Interviewer: A glutamate sits partway along the target's first helix, with other acids and several hydrophobic side chains for neighbours. The target is an MGMT family protein from Kribbella, and the binder is a nanobody.

The target sequence is: MDREEYVEAVLVAVESIPAGRVATYGDIAEYVGQGGPRQVGAVMREYGGAVGWWRVIRASGIPADEVLDQQIQLLRGDGIRVTNGKVNLREVRWNPEEQL

The starting nanobody is: QVQLVESGGGSVQAGGSLRLSCAASGYFNRVFYMGWFRQAPGKEREGVAALSRILGTTYYADSVKGRFTVSLDNAKNTVYLQMNSLKPEDTALYYCAATTSPSKDLLRPENYDYWGQGTQVTVSA

Modelled complex:
Amino acid sequence: MDREEYVEAVLVAVESIPAGRVATYGDIAEYVGQGGPRQVGAVMREYGGAVGWWRVIRASGIPADEVLDQQIQLLRGDGIRVTNGKVNLREVRWNPEEQL
Amino acid sequence: QVQLVESGGGSVQAGGSLRLSCAASGYFNRVFYMGWFRQAPGKEREGVAALSRILGTTYYADSVKGRFTVSLDNAKNTVYLQMNSLKPEDTALYYCAATTSPSKDLLRPENYDYWGQGTQVTVSA
């Protein structure tokens, strides 16, 4: 994919995450089939405001420091339990194939 | 999983204007691009205009640049084609289309998965 196609693919992938589920940056990269977590992160920093950016988290389950409070509020609004600043990925990780 | 319904076609004299609408329903949040295509009798279907749903970037065929404008109303899930300075060669059946895949060449019909029924535009000399 060229750059514009890649950006669109990442944003559509993130917008596809249902409320109540989360994905890691690596999950998005795998779904798109190109790039890695850093490349997804770069797209999200520039364009993530157009989509459900709060549903994308680090593999640690910890939200990014600079938006921690806002992201936690949005995750809880989706019905996701956040305990000690962490999301339990085993409980809420998005599996795109479940919708098949 | 995406349904598209065009409207706004009709007859107009050369130099006139028309505005086409395409109402989308279903899994619209999975759409990458929306496009307008047209097919004149005895001709192949050709791309007219397209836009990115999320980023709003627009693309036009050379034959319509400066005369046609594609736009999206996200609140209504409706794509518009404003056609100004119409010419007899713009006479065609106009189709709305959508794709759920990333793509290049957004004006090629083979890159689109979902199609409307079409609306007729007739421009008389």

How should we read the comparisons?

Designer: Every structure and outcome here is computed, and none is measured at the bench. Each variant is compared with the parent, meaning the best design so far. Numbering runs sequentially along each chain and follows no antibody scheme.

Interviewer: What happens with Y33H, R53S and P102L, one substitution in each binding loop?

Designer: The starting nanobody has no reliable pose on the target, so its Tyr33 in CDR1, Arg53 in CDR2 and Pro102 in CDR3 have no assignable partners. The variant scores below the parent. Its pose is also uncertain, and no single substitution can be blamed.

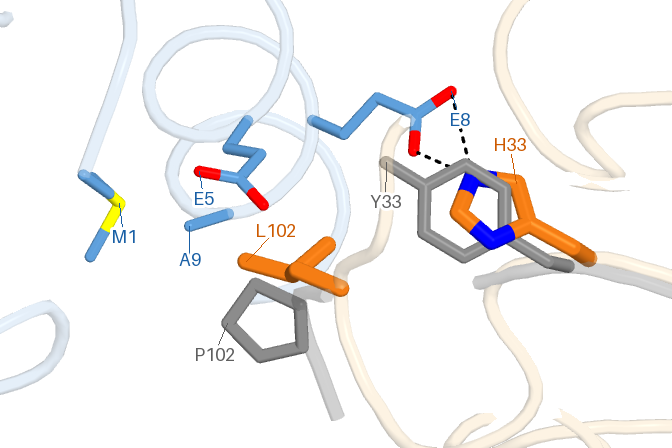
P102L and Y33H near target Met1, Glu5, Glu8 and Ala9, with old side chains in gray, new ones in orange and target residues in blue. Dashes in these pictures mark polar contacts in a single prediction; the text counts only contacts that most of the models share.

Interviewer: What about K104P, in CDR3?

Designer: Binder Lys104 has no dependable contacts at this stage. With proline there, the design scores below the parent. It still lacks a settled pose, so contacts offer no explanation.

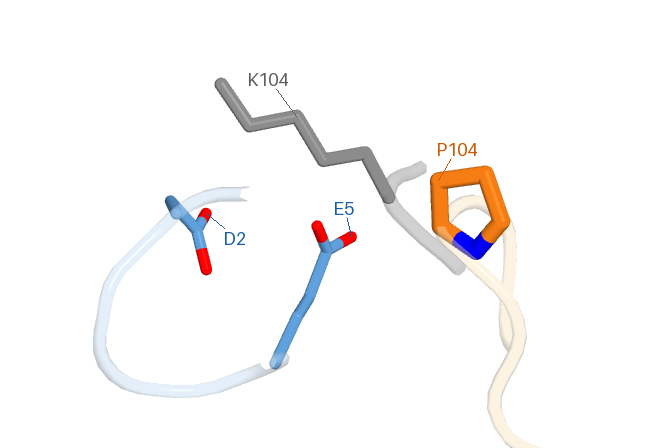
K104P, shown with target Asp2 and Glu5.

Interviewer: And S103L, next door?

Designer: This swaps a small polar CDR3 residue, whose partners are unknown, for a larger hydrophobic one. The result scores below the parent, and the leucine finds no convincing place on the target.

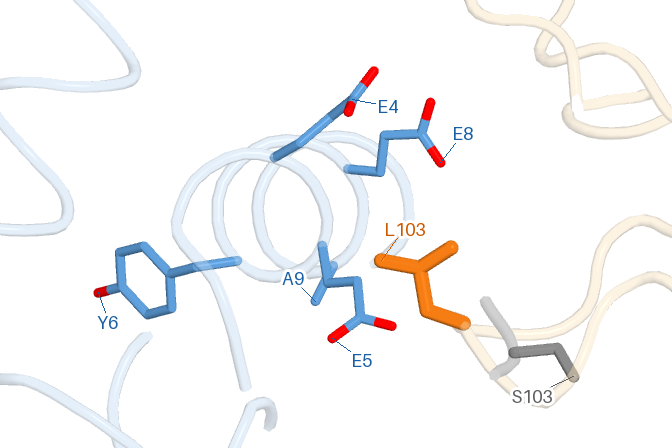
S103L near target Glu4, Glu5, Tyr6, Glu8 and Ala9, with the old binder laid onto the new pose.

Interviewer: How does N29D fare in CDR1?

Designer: Binder Asn29 cannot be placed against the target either. Aspartate, similar in shape but negatively charged, scores below it. An extra acid may be unwelcome near an acidic helix, though without a trustworthy pose that is a guess.

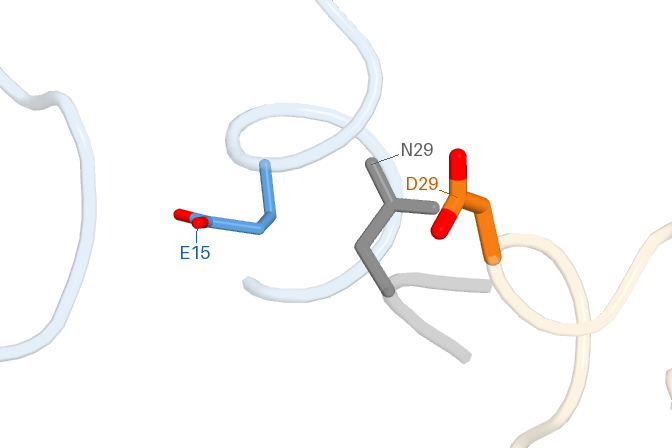
N29D, shown with target Glu15.

Interviewer: What does I54L do in CDR2?

Designer: It shifts the branch point of binder Ile54, whose contacts are unresolved. This variant scores below the parent, and its placement remains too doubtful to say why.

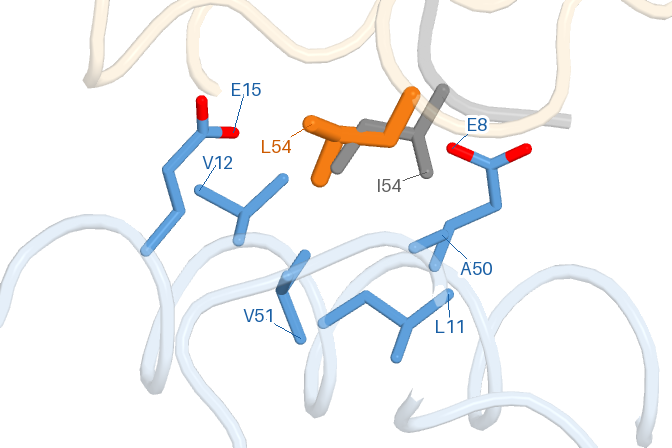
I54L among target Glu8, Leu11, Val12, Glu15, Ala50 and Val51.

Interviewer: And I54V, at the same position?

Designer: Valine keeps the branching of that unplaced isoleucine and drops a carbon. It also scores below the parent, again with no clear pose. The starting sequence remains the parent.

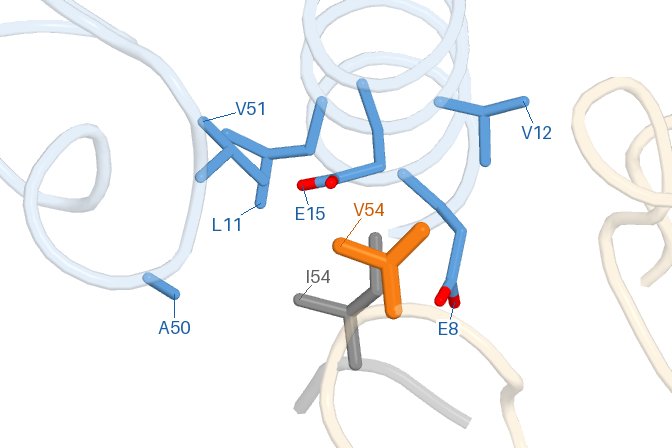
I54V among target Glu8, Leu11, Val12, Glu15, Ala50 and Val51.

Interviewer: What comes of S52L and T57S in CDR2, together with D105G in CDR3?

Designer: None of the old residues has a defined partner. The variant scores far above the parent, and all three substitutions are carried forward. There is now a credible pose: binder Leu52 lies against target Glu4 and Glu8, binder Ser57 hydrogen-bonds to target Glu4, and binder Gly105 grazes target Glu5.

Leucine plausibly suits the carbon stems of the glutamates, while removing aspartate may relieve repulsion near target Glu5. Because the substitutions arrive together, the credit cannot be divided.

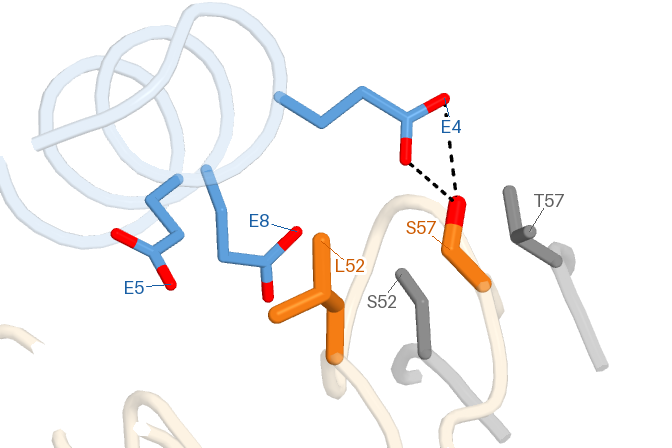
S52L and T57S beside target Glu4, Glu5 and Glu8.

Interviewer: On that parent, what does S103R do?

Designer: Binder Ser103 only brushes target Met1 and Glu5. The variant scores about level with the parent and is not kept. The arginine just reaches target Glu5, and binder Pro102 gains packing against target Ala9. No salt bridge appears, which may be why the positive charge brings no clear gain.

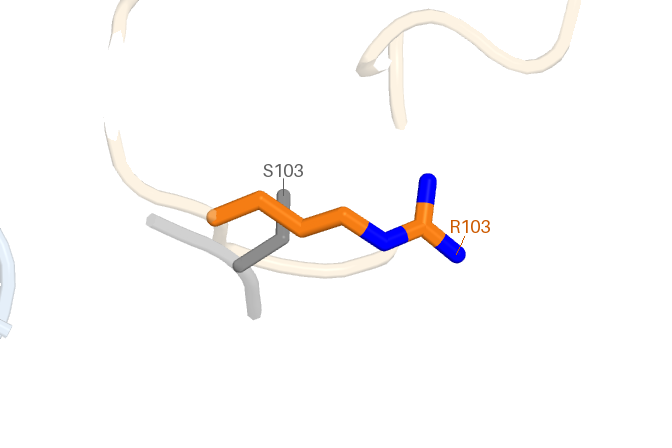
S103R, with no target residue close enough to be drawn.

Interviewer: What about K104P in this background?

Designer: Binder Lys104 makes glancing contact with target Met1 and Glu5. This time proline scores above the parent, and it is kept. It rests against target Met1, where its nonpolar ring probably suits the methionine, and it may also steady CDR3. The same substitution scores below the parent in the starting background, so its value seems to depend on the rest of the interface.

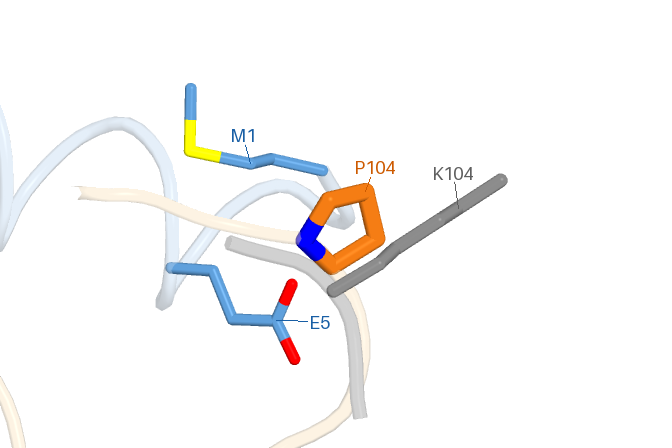
K104P beside target Met1 and Glu5.

Interviewer: How does S103D compare?

Designer: Binder Ser103 still skims target Met1 and Glu5. Aspartate scores below the parent. It holds no steady contact, binder Pro102 loses its packing with target Met1, and the backbone of binder Gly105 loses a hydrogen bond to target Glu5. Repulsion from that glutamate may displace the loop.

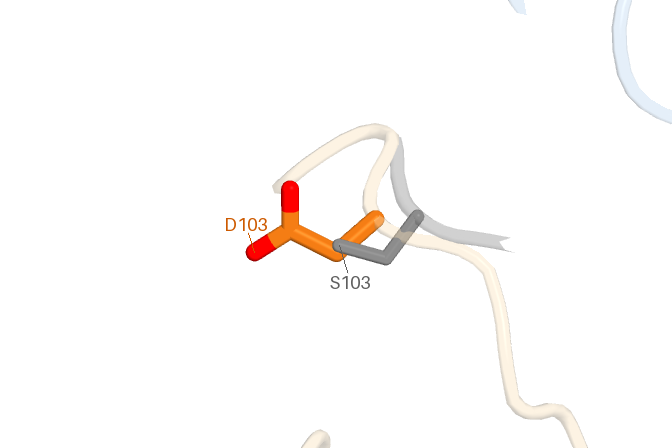
S103D, with no target residue near enough to appear.

Interviewer: Back in CDR1, what about R30I?

Designer: Binder Arg30 lightly touches target Val12, Ser16, Pro96 and Gln99. The variant scores below the parent. Isoleucine keeps only the faint contacts with target Val12 and Ser16, and the hydrogen bond from binder Gly105 to target Glu5 disappears. Arginine's reach or charge may matter here, though the contacts do not explain the effect on CDR3.

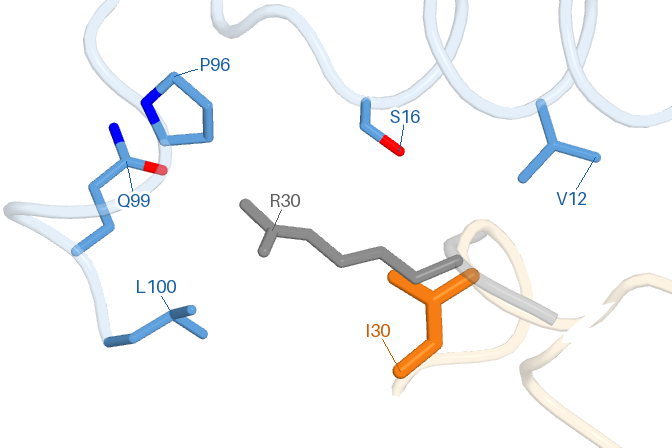
R30I with target Val12, Ser16, Pro96, Gln99 and Leu100.

Interviewer: And Y33A, in the same loop?

Designer: Binder Tyr33 makes only marginal contact with target Met1 and Glu5. Alanine scores above the parent and is carried forward. It has no stable contact itself, but the interface shifts around it. Binder Phe32 moves from target Val12 onto Glu5 and Glu8, and binder Pro102 gains target Ala9, although binder Gly105 loses its hydrogen bond to target Glu5. Removing a bulky, little-used ring probably lets nearby residues settle against the helix.

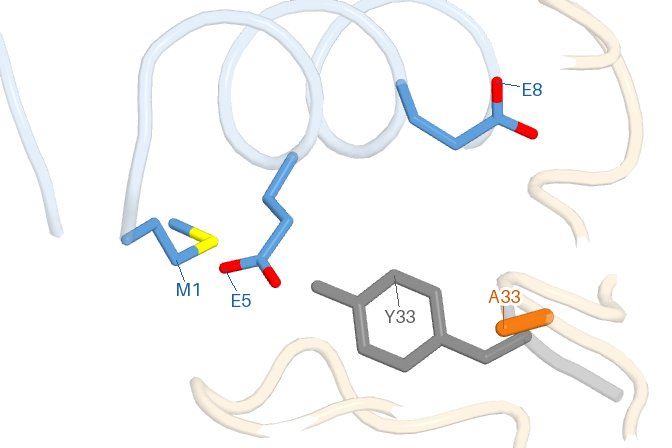
Y33A with target Met1, Glu5 and Glu8.

Interviewer: What does L106F do in CDR3?

Designer: Binder Leu106 just grazes target Glu5. With phenylalanine, the design scores below the parent. Yet the ring packs against target Glu5, and binder Ile54 gains contact with target Glu15. The contacts do not explain this result, and added packing is no guarantee of a better design.

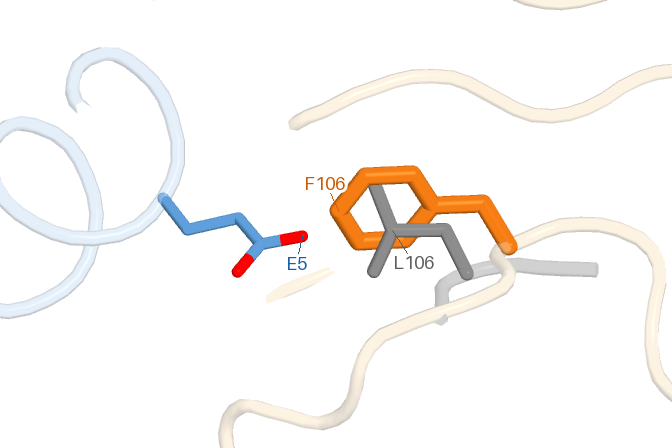
L106F beside target Glu5.

Interviewer: What if R30Y, I54L and L106F come together?

Designer: In this parent, binder Arg30 lies against target Leu100. Binder Ile54 covers target Glu8, Leu11 and Val12, with a backbone hydrogen bond to that glutamate, and binder Leu106 brushes target Glu5. The combination scores far below the parent.

The new tyrosine rests on target Ser16 and the phenylalanine on target Glu5. Binder Leu54 keeps the backbone bond but packs against target Leu11, Val12 and Glu15. Binder Leu55 loses its packing with target Glu8 and Leu11, and binder Pro102 leaves target Ala9. A disturbed CDR2 fit is one plausible cause, but single substitutions at all three positions also score below their parents.

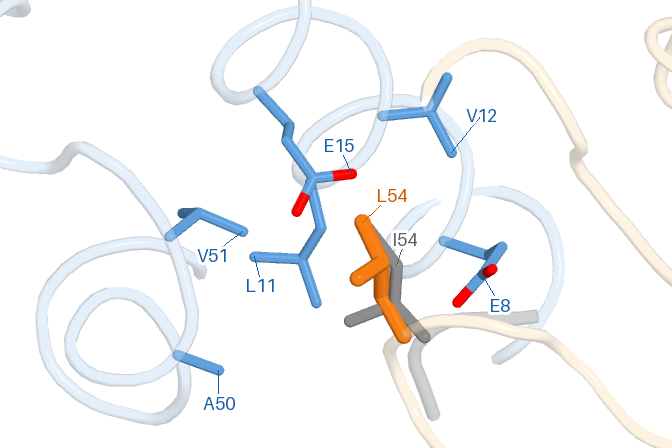
I54L, shown with target Glu8, Leu11, Val12, Glu15, Ala50 and Val51.

Interviewer: How about V31E in CDR1?

Designer: Binder Val31 has only slight contact with target Val12. The variant scores far below the parent and no longer has a reliable pose. Glutamate would bring a charge near a hydrophobic residue on an already acidic helix, which is probably a poor match on both counts.

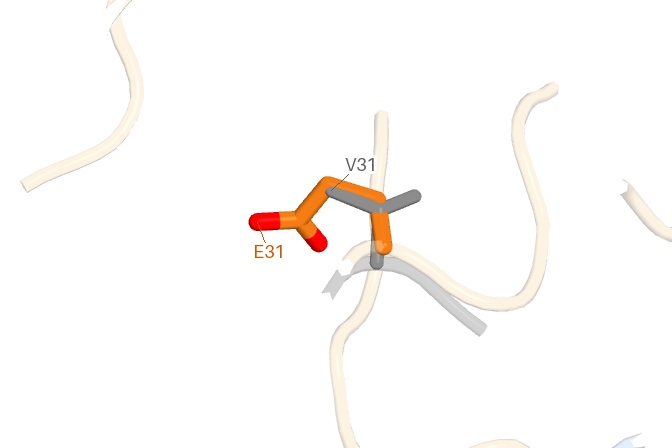
V31E laid onto the earlier design's pose, with no target residue close enough to be drawn.

Interviewer: What happens with L52R and G56E in CDR2, plus P102V in CDR3?

Designer: Binder Leu52 sits against target Glu4 and Glu8, binder Gly56 has no steady partner, and binder Pro102 rests on target Met1 and Ala9. This set scores far below the parent, and its pose is unresolved. It replaces two packing residues and puts an acid in place of a flexible glycine. Any of those changes could be responsible.

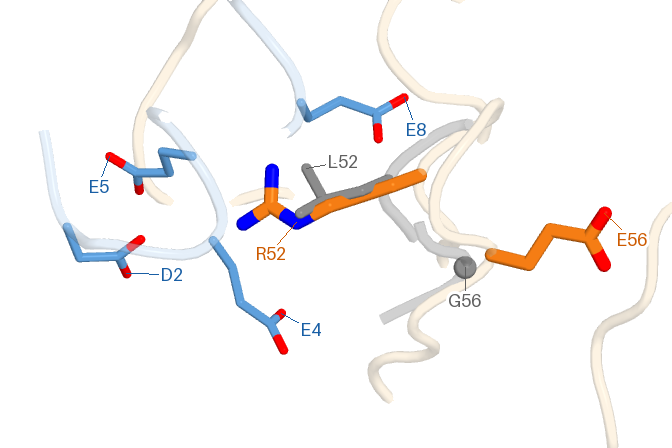
L52R and G56E near target Asp2, Glu4, Glu5 and Glu8.

Interviewer: And Y59R, in CDR2?

Designer: Binder Tyr59 skirts target Asp2, Glu4 and Glu5. Arginine scores above the parent, and this variant takes its place. Binder Arg59 forms salt bridges with target Asp2 and Glu4. Binder Asn29 gains packing against target Glu15, and binder Gly105 recovers its backbone bond to target Glu5, while binder Leu55 loses packing with target Glu8. The likely advantage is a positive charge placed where it can pair directly with clustered acids.

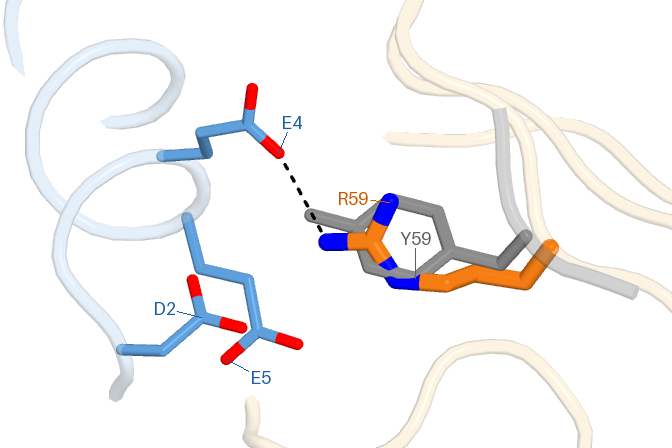
Y59R beside target Asp2, Glu4 and Glu5.

Interviewer: What does F32R do in CDR1?

Designer: Binder Phe32 lies across target Glu5, Glu8 and Ala9. Here arginine scores below the parent. It packs against target Ala9 and Val12 and makes no salt bridge. Binder Ile54 gains target Glu15, but binder Asn29 loses it, binder Pro102 leaves target Ala9, and binder Pro104 leaves target Met1. The aromatic ring seems to support the surrounding fit in a way a flexible charged chain does not.

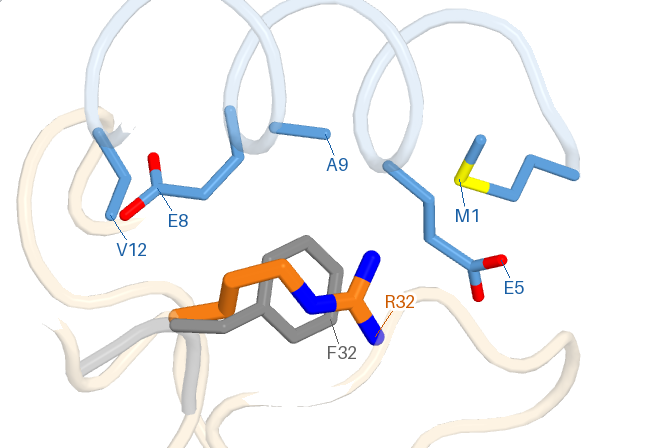
F32R with target Met1, Glu5, Glu8, Ala9 and Val12.

Interviewer: Which design is best overall?

Designer: The one carrying Y33A, S52L, T57S, Y59R, K104P and D105G. It scores far above the start, and its interface is predicted with confidence.

Its sequence is: QVQLVESGGGSVQAGGSLRLSCAASGYFNRVFAMGWFRQAPGKEREGVAALLRILGSTRYADSVKGRFTVSLDNAKNTVYLQMNSLKPEDTALYYCAATTSPSPGLLRPENYDYWGQGTQVTVSA

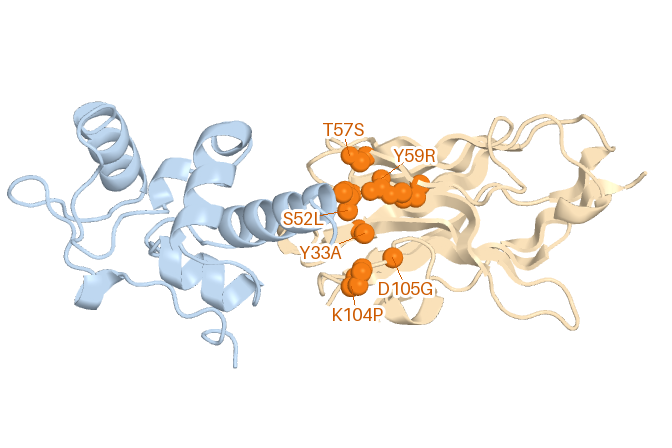
The whole final complex, with the target in pale blue, the binder in pale orange and side chains that differ from the start as orange spheres.

Interviewer: So what does this target want from a binder?

Designer: The predictions favor nonpolar packing along its acidic first helix, with polar groups placed to meet particular acids. CDR2 carries much of the interface. Binder Leu52 covers target Glu4 and Glu8, binder Ile54 covers target Glu8, Leu11 and Val12, and binder Leu55 meets target Glu4, Val7 and Tyr47. The backbone of binder residues 53 to 55 hydrogen-bonds to target Glu8, the glutamate at the heart of the site. Around it, binder Arg53 pairs with target Glu15, binder Arg59 pairs with target Asp2 and Glu4, and binder Ser57 hydrogen-bonds to target Glu4.

In the binder's CDR1, they favor an aromatic Phe32 beside a small Ala33, with Asn29, Arg30 and Val31 retained. In its CDR3, they favor prolines at 102 and 104 against target Met1, and a glycine at 105 whose backbone reaches target Glu5.

They disfavor added acids at binder positions 29, 31 and 103, and phenylalanine at 106. Nor is positive charge enough by itself: arginine is favored at binder position 59, where it forms salt bridges, makes little difference at 103, and is disfavored in place of the packed ring at 32.